The target is D-ribose pyranase from Staphylococcus aureus: MKKSAVLNEHISKAIATIGHFDLLTINDAGMPIPNDHRRIDLAVTKNLPRFIDVLATVLEEMEIQKIYLAEEIKEHNPTQLQQIKQLISSEIEIIFIPHEEMKSNLAHPLNKGNIRTGETTPYSNIALESNVTF

The starting binder is a 120-residue nanobody (VHH): QLQLQESGPGLVKPSETLSLTCTVSGGGLFGFYVYWGWIRQPPGKGLEWIGHIHGPDSTKYNPSLENRVTISVDTSKNQFSLKLSSVTAADTAVYYCARRDRRGPDVEHRGQGTLVTVSS

Predicted starting complex, target first:
Amino acid sequence: MKKSAVLNEHISKAIATIGHFDLLTINDAGMPIPNDHRRIDLAVTKNLPRFIDVLATVLEEMEIQKIYLAEEIKEHNPTQLQQIKQLISSEIEIIFIPHEEMKSNLAHPLNKGNIRTGETTPYSNIALESNVTF
Amino acid sequence: QLQLQESGPGLVKPSETLSLTCTVSGGGLFGFYVYWGWIRQPPGKGLEWIGHIHGPDSTKYNPSLENRVTISVDTSKNQFSLKLSSVTAADTAVYYCARRDRRGPDVEHRGQGTLVTVSS
């Protein structure tokens, strides 16, 4: 049986194929993720799985250098923002952009996966930019 | 089609602030891997990177200029700007605004450039 944190085959494949600068996103249940080969739909029901649990699990196996968050999270979901900040090193650059740009960039060619969670709290979306491990 | 246009005064007095604006058409200011930068070329010299902005407030500046430089955006006008304070004759150059990609400072699009002269 796989010894590492990520058991999901589609997430494991995405992480294994990600190079420097490539993106992986983790999203709430309401994010309009395109129905293409990058869609990884984990949602079972409301808040199952929760955004933060999926993020913590992915970060155990993915080295990152930068994240993108919606600007709107600051006002409308400060609890989620705080939980995200507790999971990442203070060295990681955080780029806040309008939520509309988070949505329009899900189809970016360097985005290798869009994970959908069951999360129901607003603006719970993150784009993880990969670093190298060497 | 993406187009960049510099605007601002061509003459600035010593010790004052140089202020330039770049108007962007054919694309938005924000997104994944979207960087907006300023570059300058002093007379008879090579190109010098001034800095860039990524998103509404994530900036990075050339260490030699960072005390004097501010780059900002105005989303309502689809513009980004440069302010360089306390200018001297050494700041006389052709100034370019540019879109950069994540792989390097000189890949994407550049405006035509605008000459700024620092003189009494």
């Amino acid at each position: 049986m796989k010894k590492s944190a990520v058991l999901n085959e589609h997430i494991s494949k995405a992480i294994a194929t990600i190079g420097h600068f490539d993106l992986l996103t983790i999203n709430d249940a309401g994010m309009p993720i395109p129905n293409d080969h990058r869609r990884i739909d984990l949602a079972v029901t409301k808040n199952l799985p929760r955004f933060i649990d999926v993020l913590a699990t992915v970060l155990e196996e993915m080295e990152i250098q930068k994240i993108y968050l919606a600007e709107e999270i600051k006002e409308h979901n400060p609890t989620q923002l705080q939980q995200i900040k507790q999971l990442i090193s203070s060295e990681i650059e955080i780029i806040f952009i309008p939520h509309e740009e988070m949505k329009s960039n899900l189809a970016h060619p360097l985005n290798k996966g869009n994970i959908r969670t069951g999360e129901t709290t607003p603006y719970s979306n993150i784009a993880l930019e990969s670093n190298v491990t060497f | 089609q993406l187009q960049l246009q510099e605007s601002g005064p061509g003459l600035v007095k010593p010790s004052e602030t140089l202020s330039l604006t770049c108007t962007v058409s054919g694309g938005g200011l924000f997104g994944f891997y979207v960087y907006w930068g300023w570059i300058r070329q002093p007379p008879g010299k090579g190109l010098e990177w001034i800095g860039h902005i990524h998103g509404p407030d994530s900036t990075k500046y050339n260490p030699s200029l960072e005390n004097r430089v501010t780059i900002s955006v105005d989303t309502s006008k689809n513009q980004f700007s440069l302010k360089l304070s306390s200018v001297t004759a050494a700041d006389t150059a052709v100034y370019y605004c540019a879109r950069r990609d994540r792989r390097g400072p000189d890949v994407e699009h550049r405006g035509q450039g605008t000459l700024v002269t620092v003189s009494s």

Residues are numbered sequentially along each chain, not by an antibody scheme. All structures and binding effects here are predicted by computation, and none is measured in a laboratory.

The site combines a largely hydrophobic surface with charged neighbours. From the binder's CDR1 loop, F30 rests on target I97 and P98, while F32 and Y33 cover a patch that includes target F21, L23 and Y68. Binder Y35 hydrogen-bonds to target K66. In CDR2, H54 and S58 reach target K66, Y68, E93 and I95, and in CDR3, R102 lies against target F21 and L110. This design is the first running best.

## Variant 1

What happens with Y33→F + H54→E, in CDR1 and CDR2?

Result: The variant scores far below the running best. Originally, binder Y33 hydrogen-bonds to the backbone of target F21, and binder H54 to target Y68. The changes remove a hydroxyl and add a negative charge, but no reliable binding arrangement emerges, so their effects cannot be traced or separated.

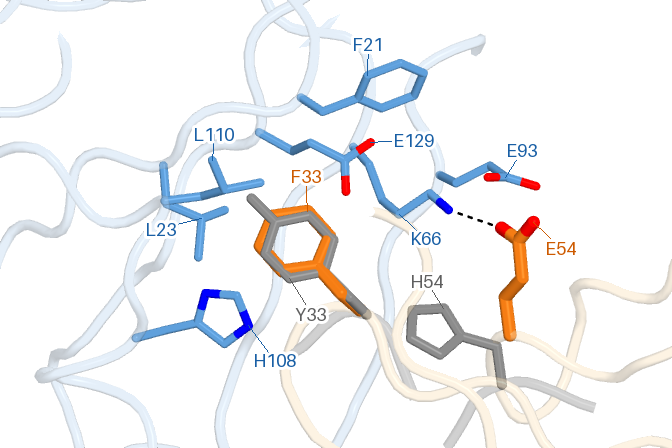
Y33→F + H54→E near target F21, L23, K66 and L110, with old side chains gray, new ones orange and target residues blue. Here and below, any dashes link polar atoms that lie close in one sampled model; a bond that most other predictions lack is treated as absent in the text.

## Variant 2

How does CDR2 respond to H54→W + S58→K?

Result: This is a predicted loss. Binder H54 fits against target K66, Y68 and I95, and binder S58 hydrogen-bonds to target E93. Lysine could in principle pair with that glutamate, yet the variant cannot be placed with confidence. Tryptophan's bulk is a possible cause, though it is not tested alone.

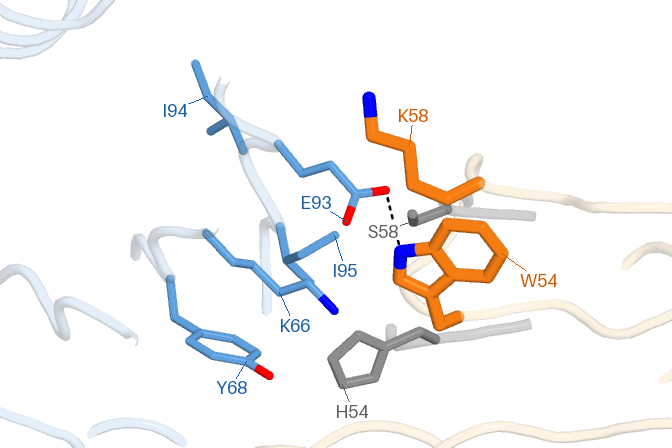
H54→W + S58→K beside target K66, Y68, E93 and I95.

## Variant 3

What follows from F32→T + Y33→M + D57→Y, across CDR1 and CDR2?

Result: The design ranks far worse. Binder F32 normally nestles among target L23, Y68, I97, M102, N105 and A127, and binder Y33 covers target F21, L23, H108 and L110. Binder D57 has no stable partner. The new placement is uncertain, but removing neighbouring aromatic rings plausibly costs much of that packing.

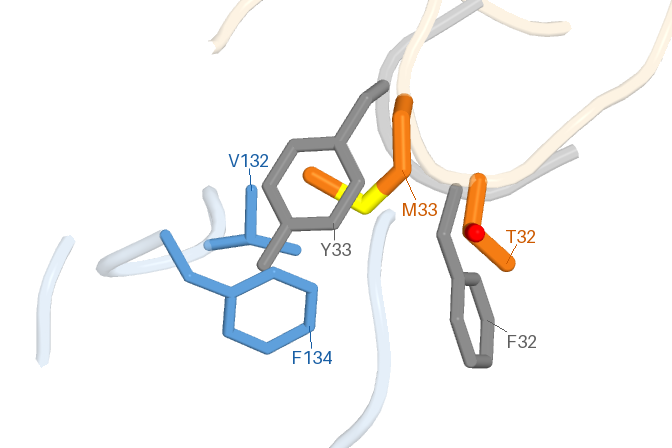
F32→T + Y33→M with target V132 and F134, the old binder overlaid on the new pose.

## Variant 4

Where does Y33→H + R102→E, in CDR1 and CDR3, leave the design?

Result: It scores about level, and the starting design remains the running best. Binder H33 keeps the hydrogen bond to the target F21 backbone and adds one to target E129, but leaves target L23, H108 and L110. Binder E102 forms a salt bridge with target K66 while approaching the like charges of target E93 and E129. These gains and costs may cancel.

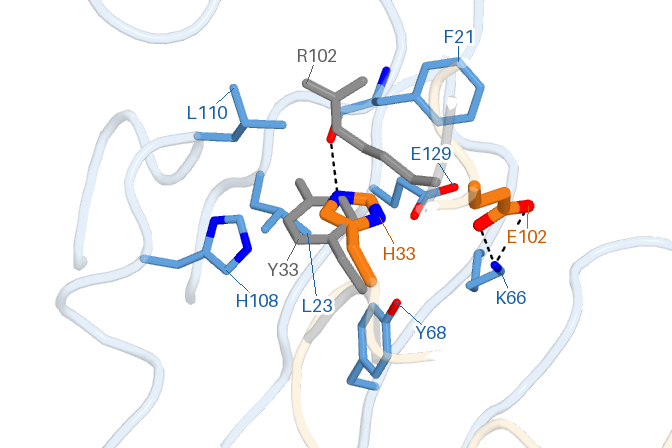
Y33→H + R102→E among target F21, K66, Y68 and E129.

## Variant 5

What does P56→S do in CDR2?

Result: It brings a predicted gain and becomes the running best. Binder P56 only grazes target E71 and F96. Serine hydrogen-bonds to E71 and pairs its backbone with that of F96, while binder D57 gains a salt bridge to target K74. Unlike proline, serine has a backbone NH and a hydroxyl to offer, which probably helps the loop settle against the target strand.

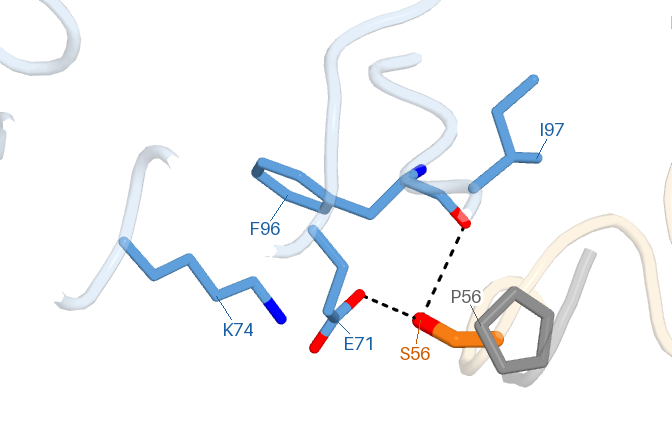
P56→S next to target E71, K74, F96 and I97.

## Variant 6

How does F32→Q in CDR1 compare?

Result: The predicted loss is large. Binder F32 lies on a mostly nonpolar surface that includes target L23, Y68, I97 and A127, and with glutamine the complex has no dependable geometry. This lone change shows that position 32 matters, presumably because a flexible polar amide is a poor substitute for a hydrophobic ring.

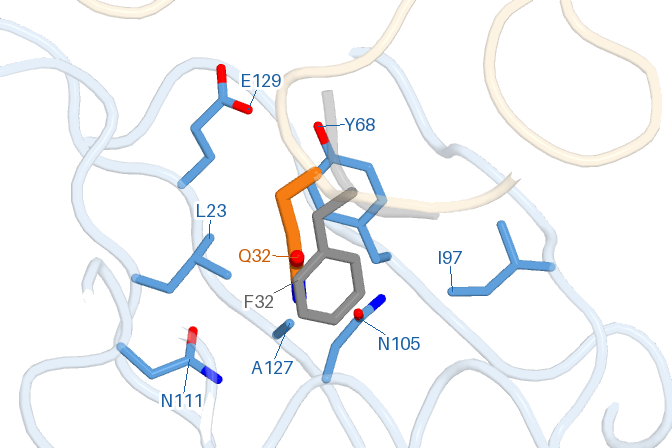
F32→Q amid target L23, Y68, I97, N105 and A127.

## Variant 7

What is the effect of S58→N in CDR2?

Result: The variant ranks better, and N58 is carried forward. Serine's hydrogen bond to target E93 gives way to asparagine's packing against target I95, and binder K60 now forms a salt bridge with target E93. The added packing and charge pairing seem to outweigh the lost bond.

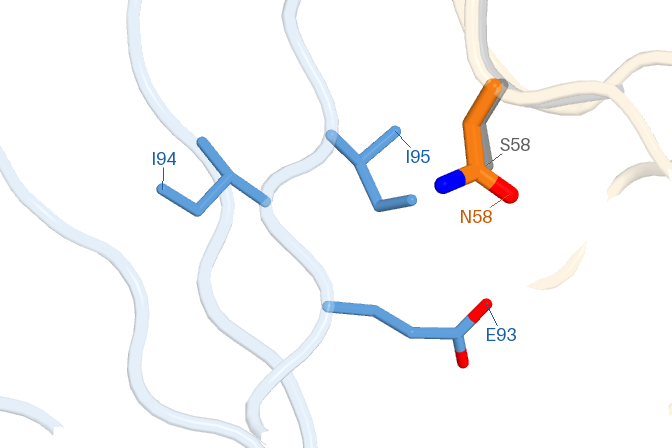
S58→N alongside target E93, I94 and I95.

## Variant 8

What comes of tryptophans in CDR1 and CDR3, F32→W + R103→W?

Result: The pair scores below the running best. Binder W32 reaches target T25, L106, H108 and N111 but gives up target I97 and M102. Binder W103 trades target H108 for F21, and the bridge from binder K60 to target E93 disappears. Either change could be responsible, but a broader footprint evidently need not be a better one.

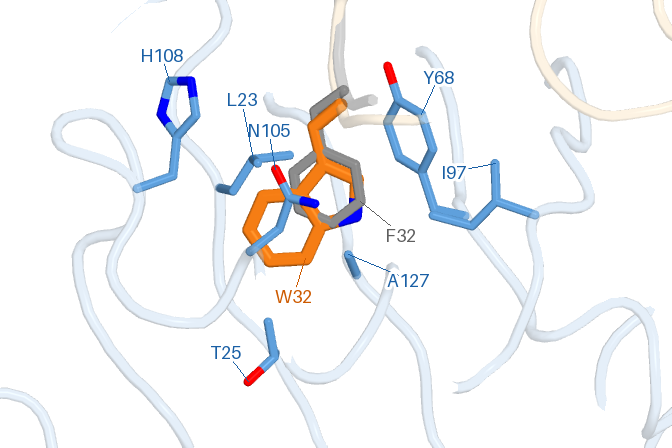
F32→W with target L23, T25, Y68, I97 and H108.

## Variant 9

How does Y33→F + G55→V + S56→K fare, in CDR1 and CDR2?

Result: It ranks far worse, with no trustworthy placement on the target. In the running best, binder Y33 bonds to the target F21 backbone, binder G55 skims target I95, F96 and I97, and binder S56 bonds to target E71 and F96. Larger side chains at 55 and 56 may push CDR2 off that strand, and the missing tyrosine hydroxyl may contribute.

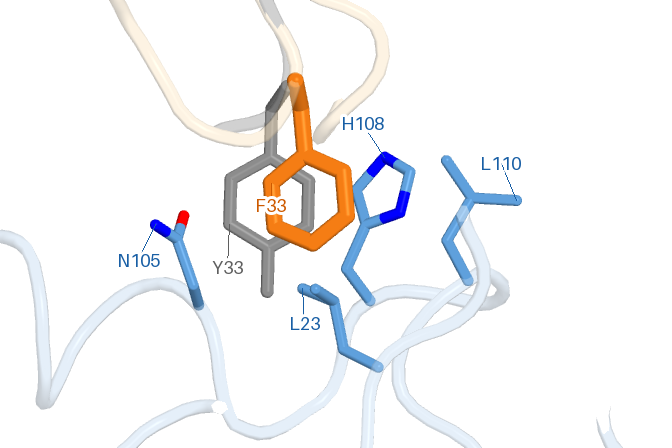
Y33→F near target L23, N105, H108 and L110, the old binder overlaid on the new pose.

## Variant 10

What do phenylalanines in CDR2 and CDR3, H54→F + R102→F, bring?

Result: They bring a predicted loss. Binder F54 keeps target I95 but loses histidine's contacts with target K66 and Y68, and binder Y35 no longer bonds to K66. Binder R102 only brushes target F21 at this stage, and F102 finds no lasting contact. One likely cost is that F54 has no polar group to offer target Y68.

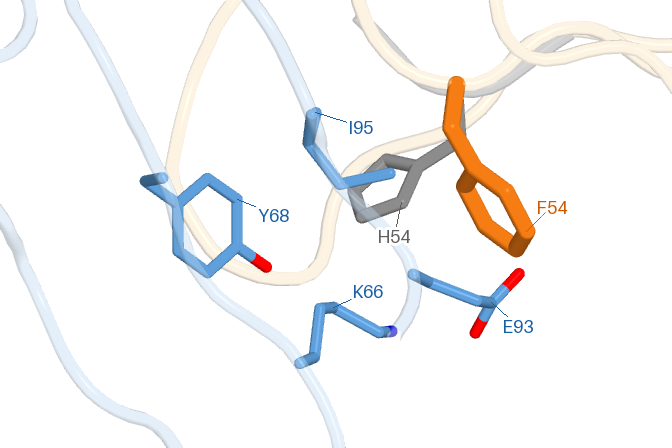
H54→F beside target K66, Y68, E93 and I95.

## Variant 11

What happens when each CDR changes, with G28→S + H54→E + P105→G?

Result: The variant scores above the running best and replaces it. Binder S28 hydrogen-bonds to target E101, where glycine had no steady partner. Binder E54 preserves histidine's packing and its bond to target Y68, and adds a salt bridge to target K66. Binder position 105 has no stable contact before or after, while binder N58 gains a bond to target E93.

An acid facing lysine makes chemical sense, but no change can claim the gain alone. H54→E also appears in variant 1, so the accompanying residues matter.

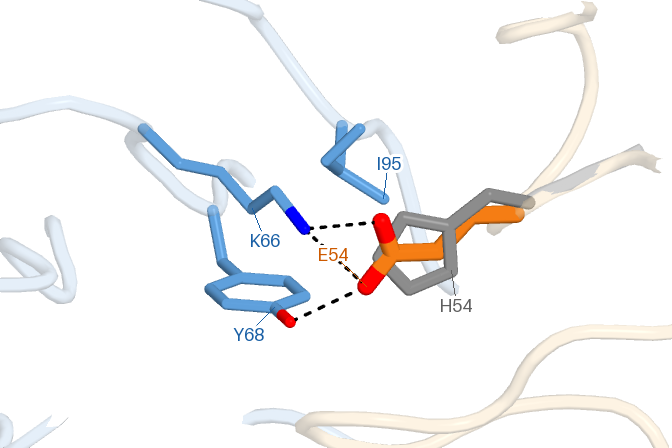
H54→E against target K66, Y68 and I95.

## Variant 12

What does Y33→F in CDR1 do by itself?

Result: It ranks worse and is set aside. Binder F33 still lies against target L23, H108 and L110, and adds packing with target F21 and E129. Without the hydroxyl, however, it cannot hydrogen-bond to the F21 backbone. In this background the extra packing apparently fails to compensate.

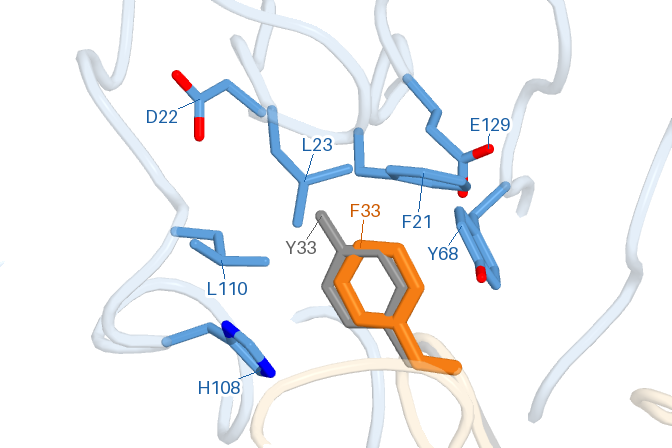
Y33→F among target F21, L23, H108, L110 and E129.

## Variant 13

Where does F30→I + E54→Y, in CDR1 and CDR2, land?

Result: It scores far below the running best. Binder I30 holds target I97 and P98 but loses target E101, as does binder S28. Binder Y54 bonds to target E93, giving up the salt bridge to target K66 and the bond to target Y68. As in variants 2 and 10, a large aromatic at 54 accompanies a loss, though always alongside another change.

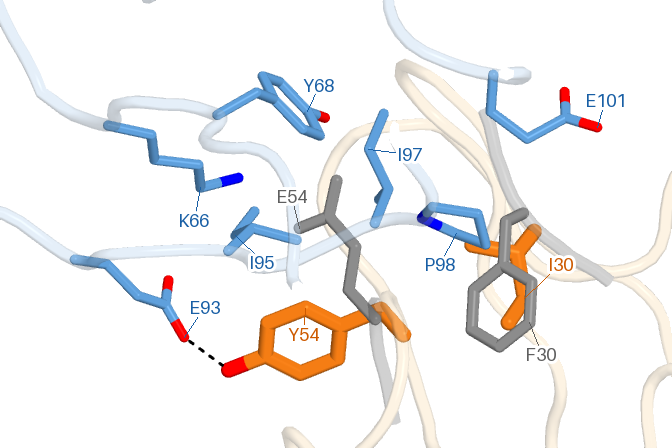
F30→I + E54→Y with target K66, Y68, E93, I97, P98 and E101.

## Variant 14

How does CDR1 respond to G31→S + Y33→F?

Result: A slight predicted gain makes this the running best. Binder G31 lightly touches target Y68, I97 and N105, whereas S31 has no consistent contact. Binder F33 rests on target F21, L23, L110 and E129 without tyrosine's hydrogen bonds. Elsewhere, binder S56 gains a bond to the target F96 backbone and binder R102 settles against target K66, despite their like charges.

Only G31→S separates this from variant 12, so serine helps when F33 is present. Its own contacts do not explain why, and an effect on loop shape is only a guess.

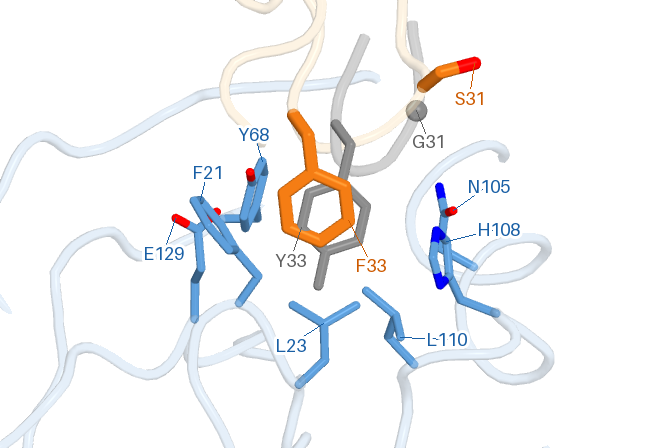
G31→S + Y33→F near target F21, L23, Y68, N105 and L110.

## Variant 15

What is the effect of R102→M in CDR3?

Result: The change is a predicted loss. In the running best, binder R102 lies along target K66, hydrogen-bonds to target Y68 and forms a salt bridge with target E129. Methionine merely grazes target F21. Arginine's polar contacts appear to be worth more here than relief from the positive charge of K66.

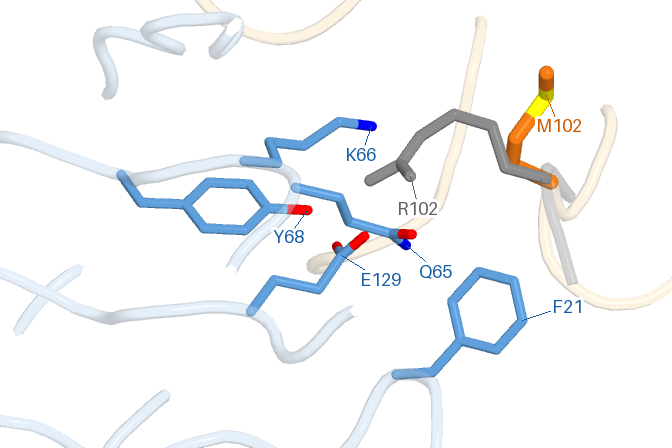
R102→M beside target F21, K66, Y68 and E129.

## The overall best

Variant 14 is the overall best and ranks far better than the start. It carries G28→S + G31→S + Y33→F + H54→E + P56→S + S58→N + P105→G.

Its sequence is: QLQLQESGPGLVKPSETLSLTCTVSGGSLFSFFVYWGWIRQPPGKGLEWIGHIEGSDNTKYNPSLENRVTISVDTSKNQFSLKLSSVTAADTAVYYCARRDRRGGDVEHRGQGTLVTVSS

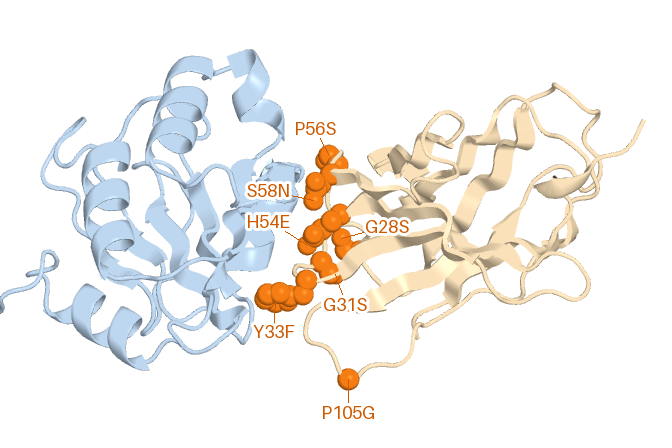
The whole final complex, with the target pale blue, the binder pale orange and side chains that differ from the start as orange spheres.

## What this target wants

The predictions favor an aromatic CDR1 on the target's hydrophobic surface. Binder F32, against target L23, Y68 and I97, has the clearest support, with binder F30 covering target I97 and P98. Binder position 33 appears to suit a ring near target F21, with tyrosine preferred to phenylalanine alongside binder G31, and the S31 and F33 combination slightly ahead of both.

Around that core, they favor matched polar partners. Binder S56 pairs with target E71 and the F96 backbone, and binder N58 sits on target I95, each supported by a single change. Binder E54, D57, K60 and R102 meet the opposite charges of target K66, K74, E93 and E129, respectively, and binder S28 bonds to target E101.

They argue against replacing binder F32 with a polar residue, restoring proline at 56, or swapping R102 for methionine once its polar contacts are in place. Large aromatics at 54, bulky residues at 55 and 56, and tryptophans at 32 and 103 also look best avoided, although that evidence comes only from combined changes.